The target is a phosphoribosyl transferase from Chloroflexota, possibly a single domain of it.

Target sequence: MEISSAKVLFNDRYDAGHQLAQRLTEYQGHSVIVLAIPNGGVPVGLGIARALDAELDLVIVRKIPLPLNPEAGFGAVADDGTVILNEELVKKAGLSQQQINDQVARVRDAIRQRSLLYRKERPLVLLRGKTVIVTDDGLASGFTMKAAVESVRRRHPGQVVIAVPVASAAAMEQITPIADSVVTIAVGSMARFAVVNFYRHWHDLRDAEVIQCLEEWRSRRFGPERSIEEPASQRRGRGLFRHSQS

The site comprises the N-terminal Met1 and Glu2, a helix bearing Arg23 and Glu26, another spanning Ala169 to Pro177, and the strand and loop residues from Ala179 to Ser189.

Starting nanobody (VHH) sequence: EVQLVESGGRLVRTGGSLRLSCAASGFTVRFYTMGWFRQAPGKEREVVAAIRGFNDKTTHASFVKGRFTISRDNAKNTVYLQMNSLKPEDTAVYYCAAQLGLRFAPAKDFEYWGQGTQVTVSS

Co-folded model of the target and the binder:
């Protein structure tokens, strides 16, 4: 639906994932892989993966902060090394090539550390020929999603679907040229768009919660089909939640 | 309040032309995939043409390709169906519909529907 003022649509990110998955039933029976942008995209991605009986993995993307305004980004970096710059903002901010290179290098290091934490050196899931659904908890500017999709395209998927519970009209403009399909529950046309305003309960998703979502789903996919006669193999991620800021 | 109002349906002769209009209110046509559907008596509703939100990418059913053209005027919040070389089998009620997102989905996935406009093509 189109929304001109903020309103609560979702109880939390898990509810948002459940509601969004109801819009994705056309992909049942496809070879689907769900790639969530951490941290907030992971509970949403879990809901989609459950509904489609699909593999869930990450696409780790970070915005590249301006040196003097870290809340504003002038680009994004993905975990395969892909860099996307907002060329207009780079020019307007007067950034030198050295300043750009320094910020990109710091973001690449941060991505490597996150990959070790969440993936434990597991190889990226194979995307060739698959229906890839890229998700997050919402899209404000769309730059992190653009970097994620460009990274995914280099891995030769059969098609790329962007699925998010809520997006700004501005983000929709940015992602329209790059996806085969975009699925969303709401598009916000208001001047001040904040993803948090669509959620009743919002918290900083901790690393432990991200890991729990991933391990819980991996265990269920191996367990029910392959371990009927092996109850001891039903181990699941049961870590306590920890606060984490990205 | 969301509204879709179709207009322009009437009786025309075989080989004739007609333009249908769909005026939208309560939402921004630019954000939606807009579709024209039709239903003849005793038949299931079928997609005729669609135009994606945020851009002008279109699709047309094979049975109307080359004869019908969907278009959108974002400033007027209106969608059109230009119908040329009309045949008696084009006789149906024509519906305008809207779906949020950038995909060409089946009729069951469209959220908003107009009341329809009758097109009758005489022999």
């Amino acid at each position: 639906m189109e929304i001109s003022s903020a309103k609560v649509l979702f109880n939390d990110r898990y509810d948002a994932g459940h509601q969004l998955a109801q819009r994705l039933t056309e992909y049942q029976g496809h070879s689907v892989i769900v790639l969530a942008i951490p941290n907030g995209g992971v509970p949403v991605g879990l809901g989609i993966a459950r509904a489609l009986d699909a593999e869930l993995d990450l696409v780790i993307v970070r915005k590249i902060p301006l040196p003097l305004n870290p809340e504003a980004g002038f680009g994004a970096v993905a975990d395969d090394g892909t860099v996307i710059l907002n060329e207009e903002l780079v020019k307007k901010a007067g950034l030198s090539q050295q300043q750009i290179n320094d910020q990109v290098a710091r973001v690449r290091d941060a991505i490597r550390q996150r990959s070790l934490l969440y993936r434990k050196e597991r190889p990226l899931v194979l995307l060739r020929g698959k229906t890839v659904i890229v998700t997050d908890d919402g899209l404000a500017s769309g730059f992190t999603m653009k970097a994620a999709v460009e990274s995914v395209r280099r891995r030769h998927p059969g098609q790329v679907v962007i699925a998010v519970p809520v997006a700004s009209a501005a983000a929709m403009e940015q992602i329209t040229p790059i996806a085969d399909s975009v699925v969303t529950i709401a598009v916000g046309s208001m001047a001040r768009f904040a993803v948090v305003n669509f959620y009743r309960h919002w918290h900083d998703l901790r690393d432990a919660e991200v890991i729990q979502c991933l391990e819980e789903w991996r265990s269920r996919r191996f367990g029910p089909e392959r371990s009927i006669e092996e109850p001891a193999s039903q181990r699941r991620g049961r870590g306590l939640f920890r606060h984490s800021q990205s | 309040e969301v509204q879709l109002v179709e207009s322009g349906g009437r009786l025309v002769r075989t080989g004739g032309s007609l333009r249908l209009s769909c005026a939208a209110s309560g939402f921004t046509v630019r954000f939606y995939t807009m579709g024209w559907f039709r239903q003849a008596p005793g038949k299931e509703r079928e997609v005729v043409a669609a135009i994606r939100g945020f851009n002008d990418k279109t699709t047309h059913a094979s049975f109307v390709k080359g004869r019908f053209t969907i278009s959108r005027d974002n400033a007027k919040n209106t969608v059109y169906l230009q119908m040329n070389s009309l045949k008696p089998e084009d006789t149906a009620v024509y519906y305008c519909a809207a779906q949020l997102g950038l995909r060409f989905a089946p009729a069951k996935d469209f959220e908003y529907w107009g009341q329809g406009t009758q097109v009758t093509v005489s022999s």

Numbering is sequential along each chain and follows no antibody scheme. All structures are computed models, and all binding outcomes are predictions drawn from them. Each candidate is compared with the parent sequence, the best design so far, which changes only where stated.

## Candidate 1

Binder leucine 100, in CDR3, is changed to tryptophan. The leucine rests against target Met1, Thr184, Ala186 and Val187. The binder is predicted to underperform the parent sequence by a wide margin. No reliable complex emerges, possibly because the bulky indole is hard to accommodate.

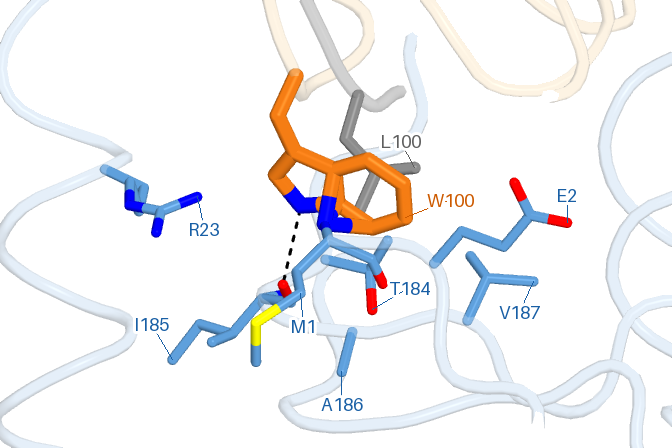
Leucine 100 (gray) to tryptophan (orange), with target residues including Met1, Thr184 and Val187 in blue. These views use one predicted model apiece and draw its polar contacts as dashes; some don't hold up in repeat predictions, and the text doesn't count them.

## Candidate 2

The edit is leucine 102 to glutamine in CDR3. The leucine contacts target Thr176 and Val182, forming a backbone hydrogen bond with the latter. The substitution is about neutral for predicted affinity. Glutamine keeps both packing contacts, perhaps through its similar size, although the hydrogen bond is lost.

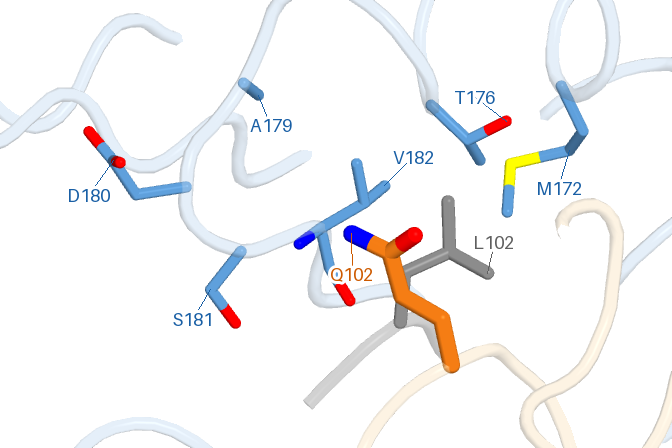
Leucine 102 to glutamine, near target Thr176 and Val182.

## Candidate 3

CDR3 aspartate 109, which lies near the like-charged target Glu26, is changed to phenylalanine. The binder bearing this edit far outperforms the parent sequence in the predictions. Phe109 lies against target Arg23, so the gain probably combines relief of repulsion with new packing. The edit is carried forward.

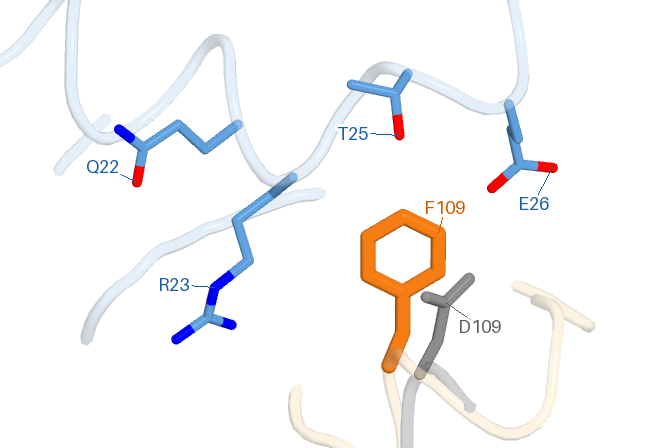
Aspartate 109 to phenylalanine, near target Arg23 and Glu26.

## Candidate 4

Changing glutamate 111 to phenylalanine replaces a CDR3 residue that forms a salt bridge with target Arg23. The predicted classification is strongly affinity-reducing. The binder cannot be placed with confidence, suggesting that a ring is no substitute for this charge pair.

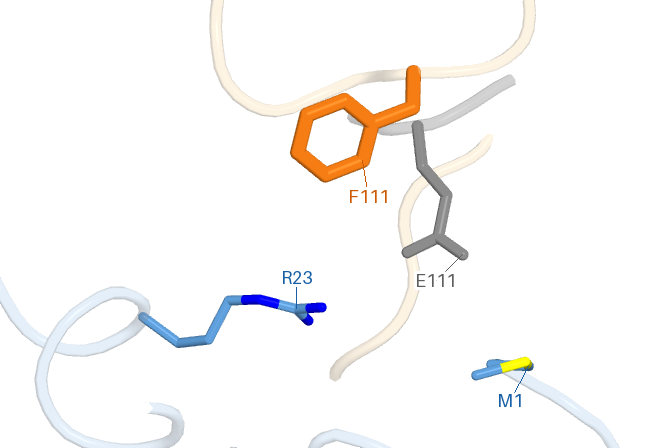
Glutamate 111 to phenylalanine, near target Met1 and Arg23.

## Candidate 5

Leucine 100 to tryptophan is now tested in the Phe109 binder, where the leucine touches target Met1 and Thr184 through Val187. Modeled affinity comes out behind that of the parent sequence. Tryptophan hydrogen-bonds to target Thr184, but binder Phe31 loses target Ala169 and Ser189, and binder Tyr32 loses its hydrogen bond to target Glu2. The large ring appears to unsettle CDR1.

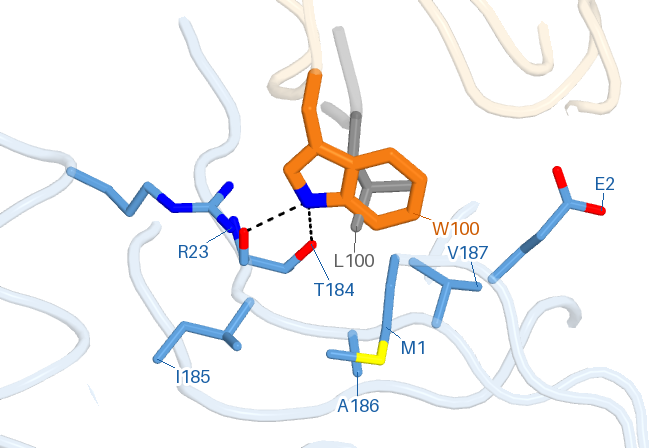
Leucine 100 to tryptophan, near target Met1, Glu2 and Thr184.

## Candidate 6

The edit is leucine 100 to isoleucine, at the same contact with target Met1 and Thr184 through Val187. It leaves the nanobody a much stronger predicted binder. Ile100 touches only target Met1, Thr184 and Val187, so contacts alone do not explain the gain; its β-branched shape may fit this surface better. The edit joins the parent sequence.

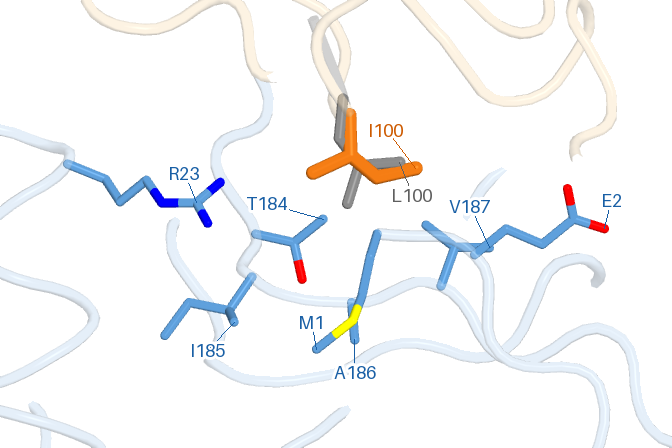
Leucine 100 to isoleucine, near target Met1, Thr184 and Val187.

## Candidate 7

Binder leucine 102, now touching target Met172, Thr176 and Val182, is changed to alanine. The binder is predicted to outperform the parent sequence. Alanine retains the packing and backbone hydrogen bond with target Val182. In CDR2, Arg52 gains hydrogen bonds to the target backbone at Thr176 and Ala179, and Phe54 reaches target Val187, although Asn55 leaves target Thr176. A smaller side chain may let that loop settle closer. The edit is carried forward.

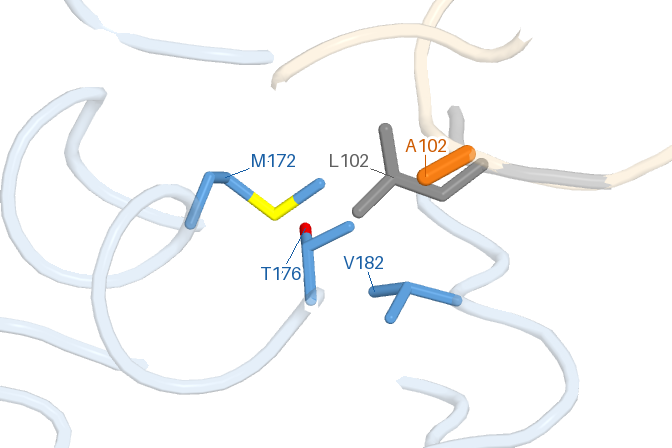
Leucine 102 to alanine, near target Met172, Thr176 and Val182.

## Candidate 8

CDR1 threonine 28, whose backbone and side chain both hydrogen-bond to target Glu2, is changed to serine. The substitution is essentially neutral for computed affinity. Serine preserves both bonds, suggesting that the threonine methyl group is dispensable.

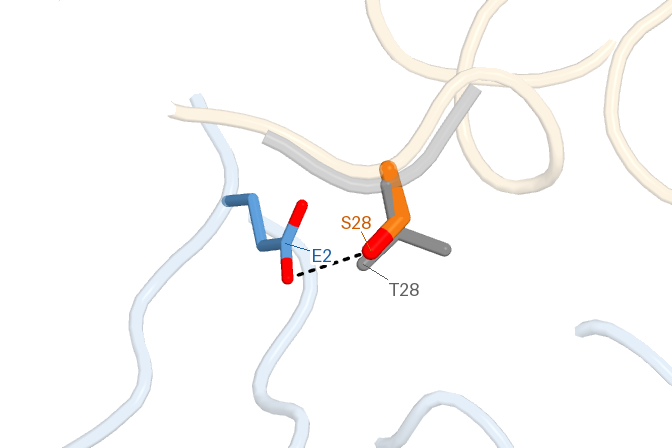
Threonine 28 to serine, beside target Glu2.

## Candidate 9

The edit is phenylalanine 27 to leucine, at a CDR1 position that only grazes target Glu2. The resulting binder is predicted to perform like the parent sequence. Leucine makes equally marginal contact, consistent with a peripheral role.

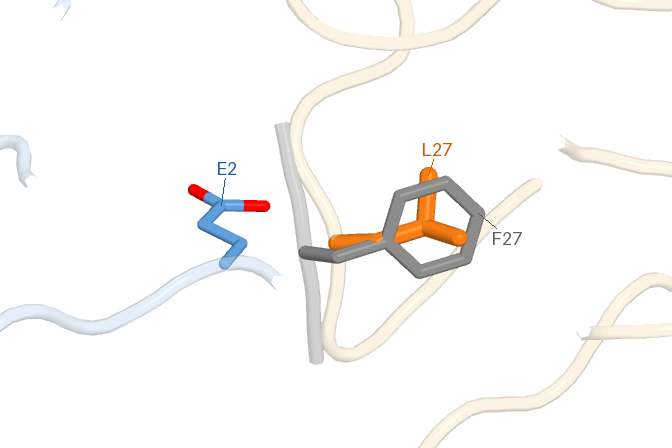
Phenylalanine 27 to leucine, beside target Glu2.

## Candidate 10

CDR1 tyrosine 32 is changed to leucine. The tyrosine lies against target Met1 and Glu2 and hydrogen-bonds to the Glu2 backbone. The prediction classifies this edit as affinity-reducing. Leucine makes no lasting target contact, and binder Ile100 loses target Thr184 and Val187. Binder Phe27 gains contact with the target N-terminus but apparently cannot replace the tyrosine ring and hydroxyl.

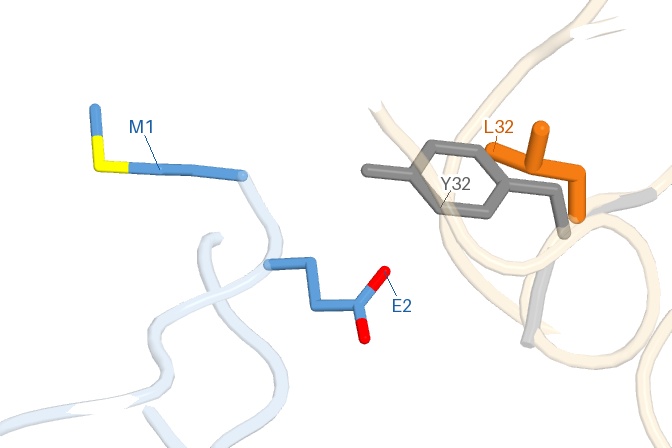
Tyrosine 32 to leucine, near target Met1 and Glu2.

## Candidate 11

Tyrosine 32 to lysine puts a flexible, positive side chain at the same contact with target Met1 and Glu2. Predicted affinity comes out far behind that of the parent sequence. No dependable binding mode is found; a possible charge pair with target Glu2 seems not to compensate for losing the tyrosine.

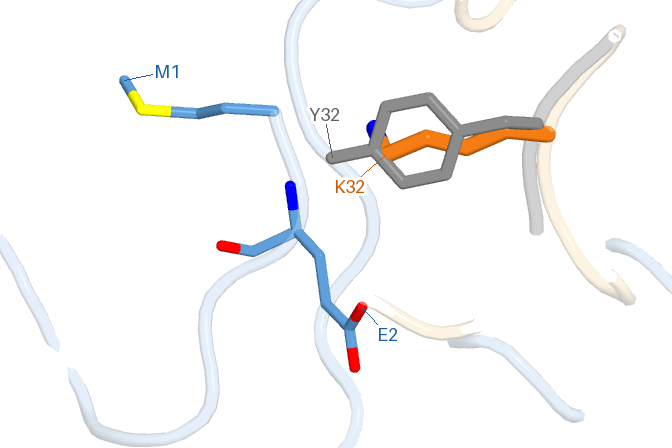
Tyrosine 32 to lysine, overlaid on the parent pose near target Met1 and Glu2.

## Candidate 12

CDR1 phenylalanine 31, nestled among target Glu2, Ala169, Val187 and Ser189, is changed to lysine. This leaves a much weaker predicted binder. The modeled complex is uncertain, but the likely cost is putting a charge where a ring covered a partly nonpolar patch.

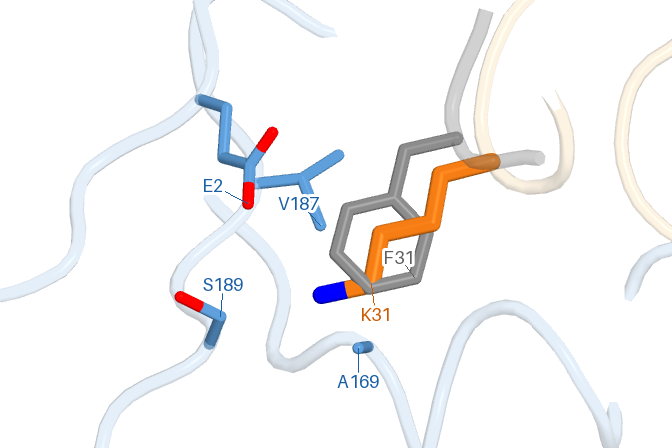
Phenylalanine 31 to lysine, overlaid on the parent pose near target Glu2, Ala169, Val187 and Ser189.

## Candidate 13

Binder threonine 28, hydrogen-bonded to target Glu2, is changed to lysine. The binder is expected to perform like the parent sequence. Lysine keeps the backbone bond and trades the side-chain bond for packing against Glu2, suggesting that the hydroxyl is not essential.

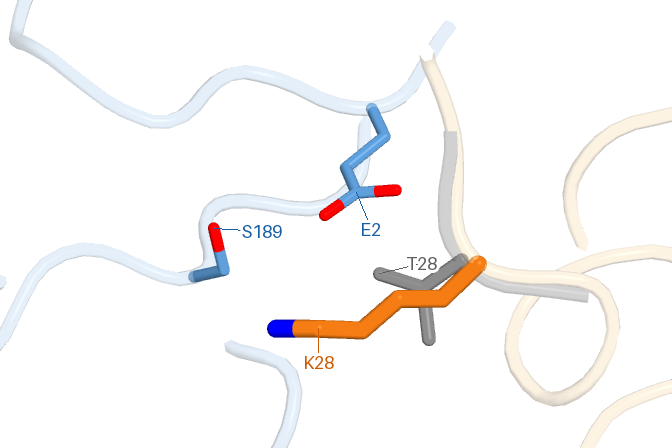
Threonine 28 to lysine, near target Glu2 and Ser189.

## Candidate 14

The edit is arginine 52 to asparagine in CDR2. The arginine hydrogen-bonds to the target backbone at Thr176, Ala179 and Asp180. The substitution has little effect on predicted affinity. Asn52 makes no persistent target contact, but binder Asn55 gains a hydrogen bond to the target Thr176 backbone, which may compensate.

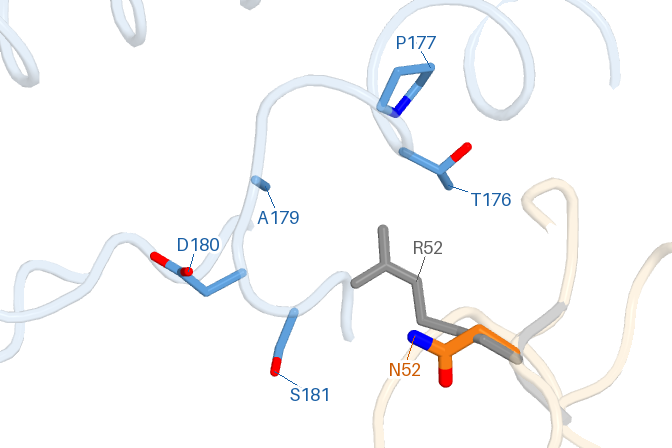
Arginine 52 to asparagine, near target Thr176, Ala179 and Asp180.

## Candidate 15

CDR3 tyrosine 112, which just brushes target Met1, is changed to histidine. In the predictions, this binder performs like the parent sequence. His112 has no stable target contact, and binder Tyr32 loses its packing against Met1; neither loss appears costly.

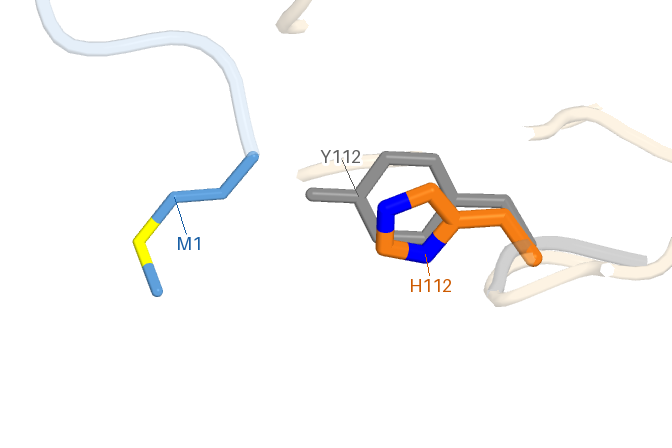
Tyrosine 112 to histidine, beside target Met1.

## Candidate 16

Alanine 107 to glutamate adds a charge at a CDR3 position without sustained target contact. The predicted classification is affinity-neutral. Glutamate likewise stays off the target, which probably explains the tolerance. A new hydrogen bond from binder Lys108 to target Thr25 brings no evident benefit.

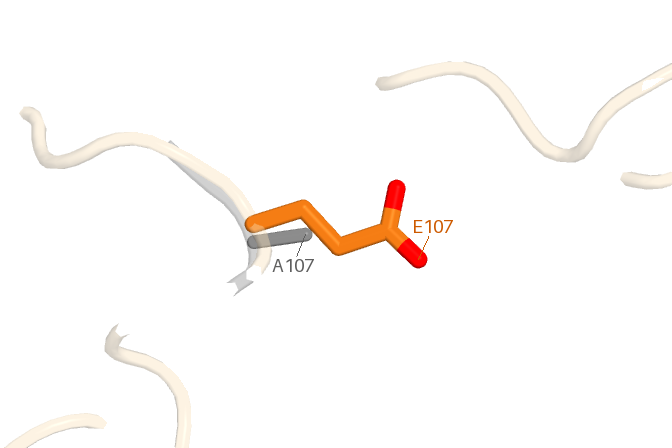
Alanine 107 to glutamate, with no target residue close enough to be drawn.

## Candidate 17

CDR2 phenylalanine 54, which contacts target Ala169, Met172, Glu173, Thr176 and Val187, is changed to tryptophan. Modeled affinity comes out about even with that of the parent sequence. Tryptophan keeps all these contacts except Ala169, suggesting that this surface accepts either ring.

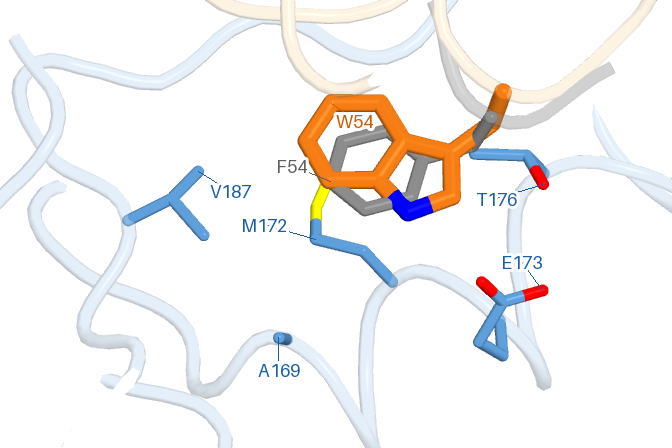
Phenylalanine 54 to tryptophan, near target Met172, Glu173, Thr176 and Val187.

## Final design and target preferences

Candidate 7 is the best overall and is predicted to bind far better than the starting nanobody. It combines aspartate 109 to phenylalanine, leucine 100 to isoleucine and leucine 102 to alanine, and its interface is modeled with confidence.

Final sequence: EVQLVESGGRLVRTGGSLRLSCAASGFTVRFYTMGWFRQAPGKEREVVAAIRGFNDKTTHASFVKGRFTISRDNAKNTVYLQMNSLKPEDTAVYYCAAQIGARFAPAKFFEYWGQGTQVTVSS

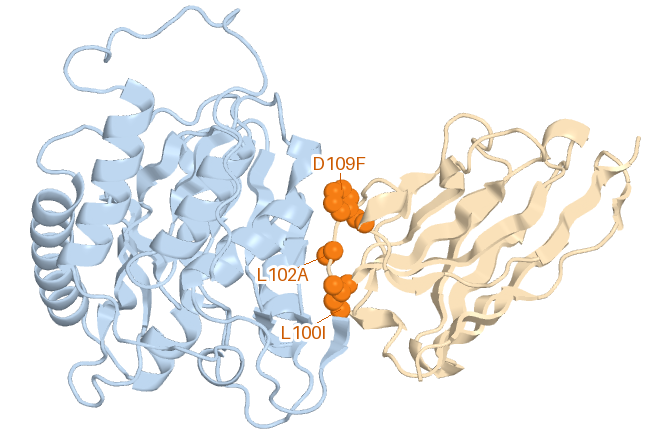
The final complex, with the target pale blue, the binder pale orange and the side chains that differ from the start as orange spheres.

In CDR1, the predictions favor aromatic residues: Phe31 on the patch around target Val187, and Tyr32 at the target N-terminus. In CDR3, they favor the compact, branched Ile100 against target Met1, Thr184 and Val187, and the small Ala102, whose backbone pairs with target Val182. Target Arg23 is best served by a ring at binder position 109 and an acidic side chain at 111. Either phenylalanine or tryptophan at binder position 54 covers the helix around target Met172. Binder Arg30 and Arg103 form salt bridges with target Glu173 and Glu26, respectively, although their importance is untested.

Binder positions 27, 28, 52, 107 and 112 tolerate the edits tried, without gain. The predictions disfavor tryptophan at 100, aspartate at 109, lysine at 31, lysine or leucine at 32, and trading the salt bridge at 111 for a ring.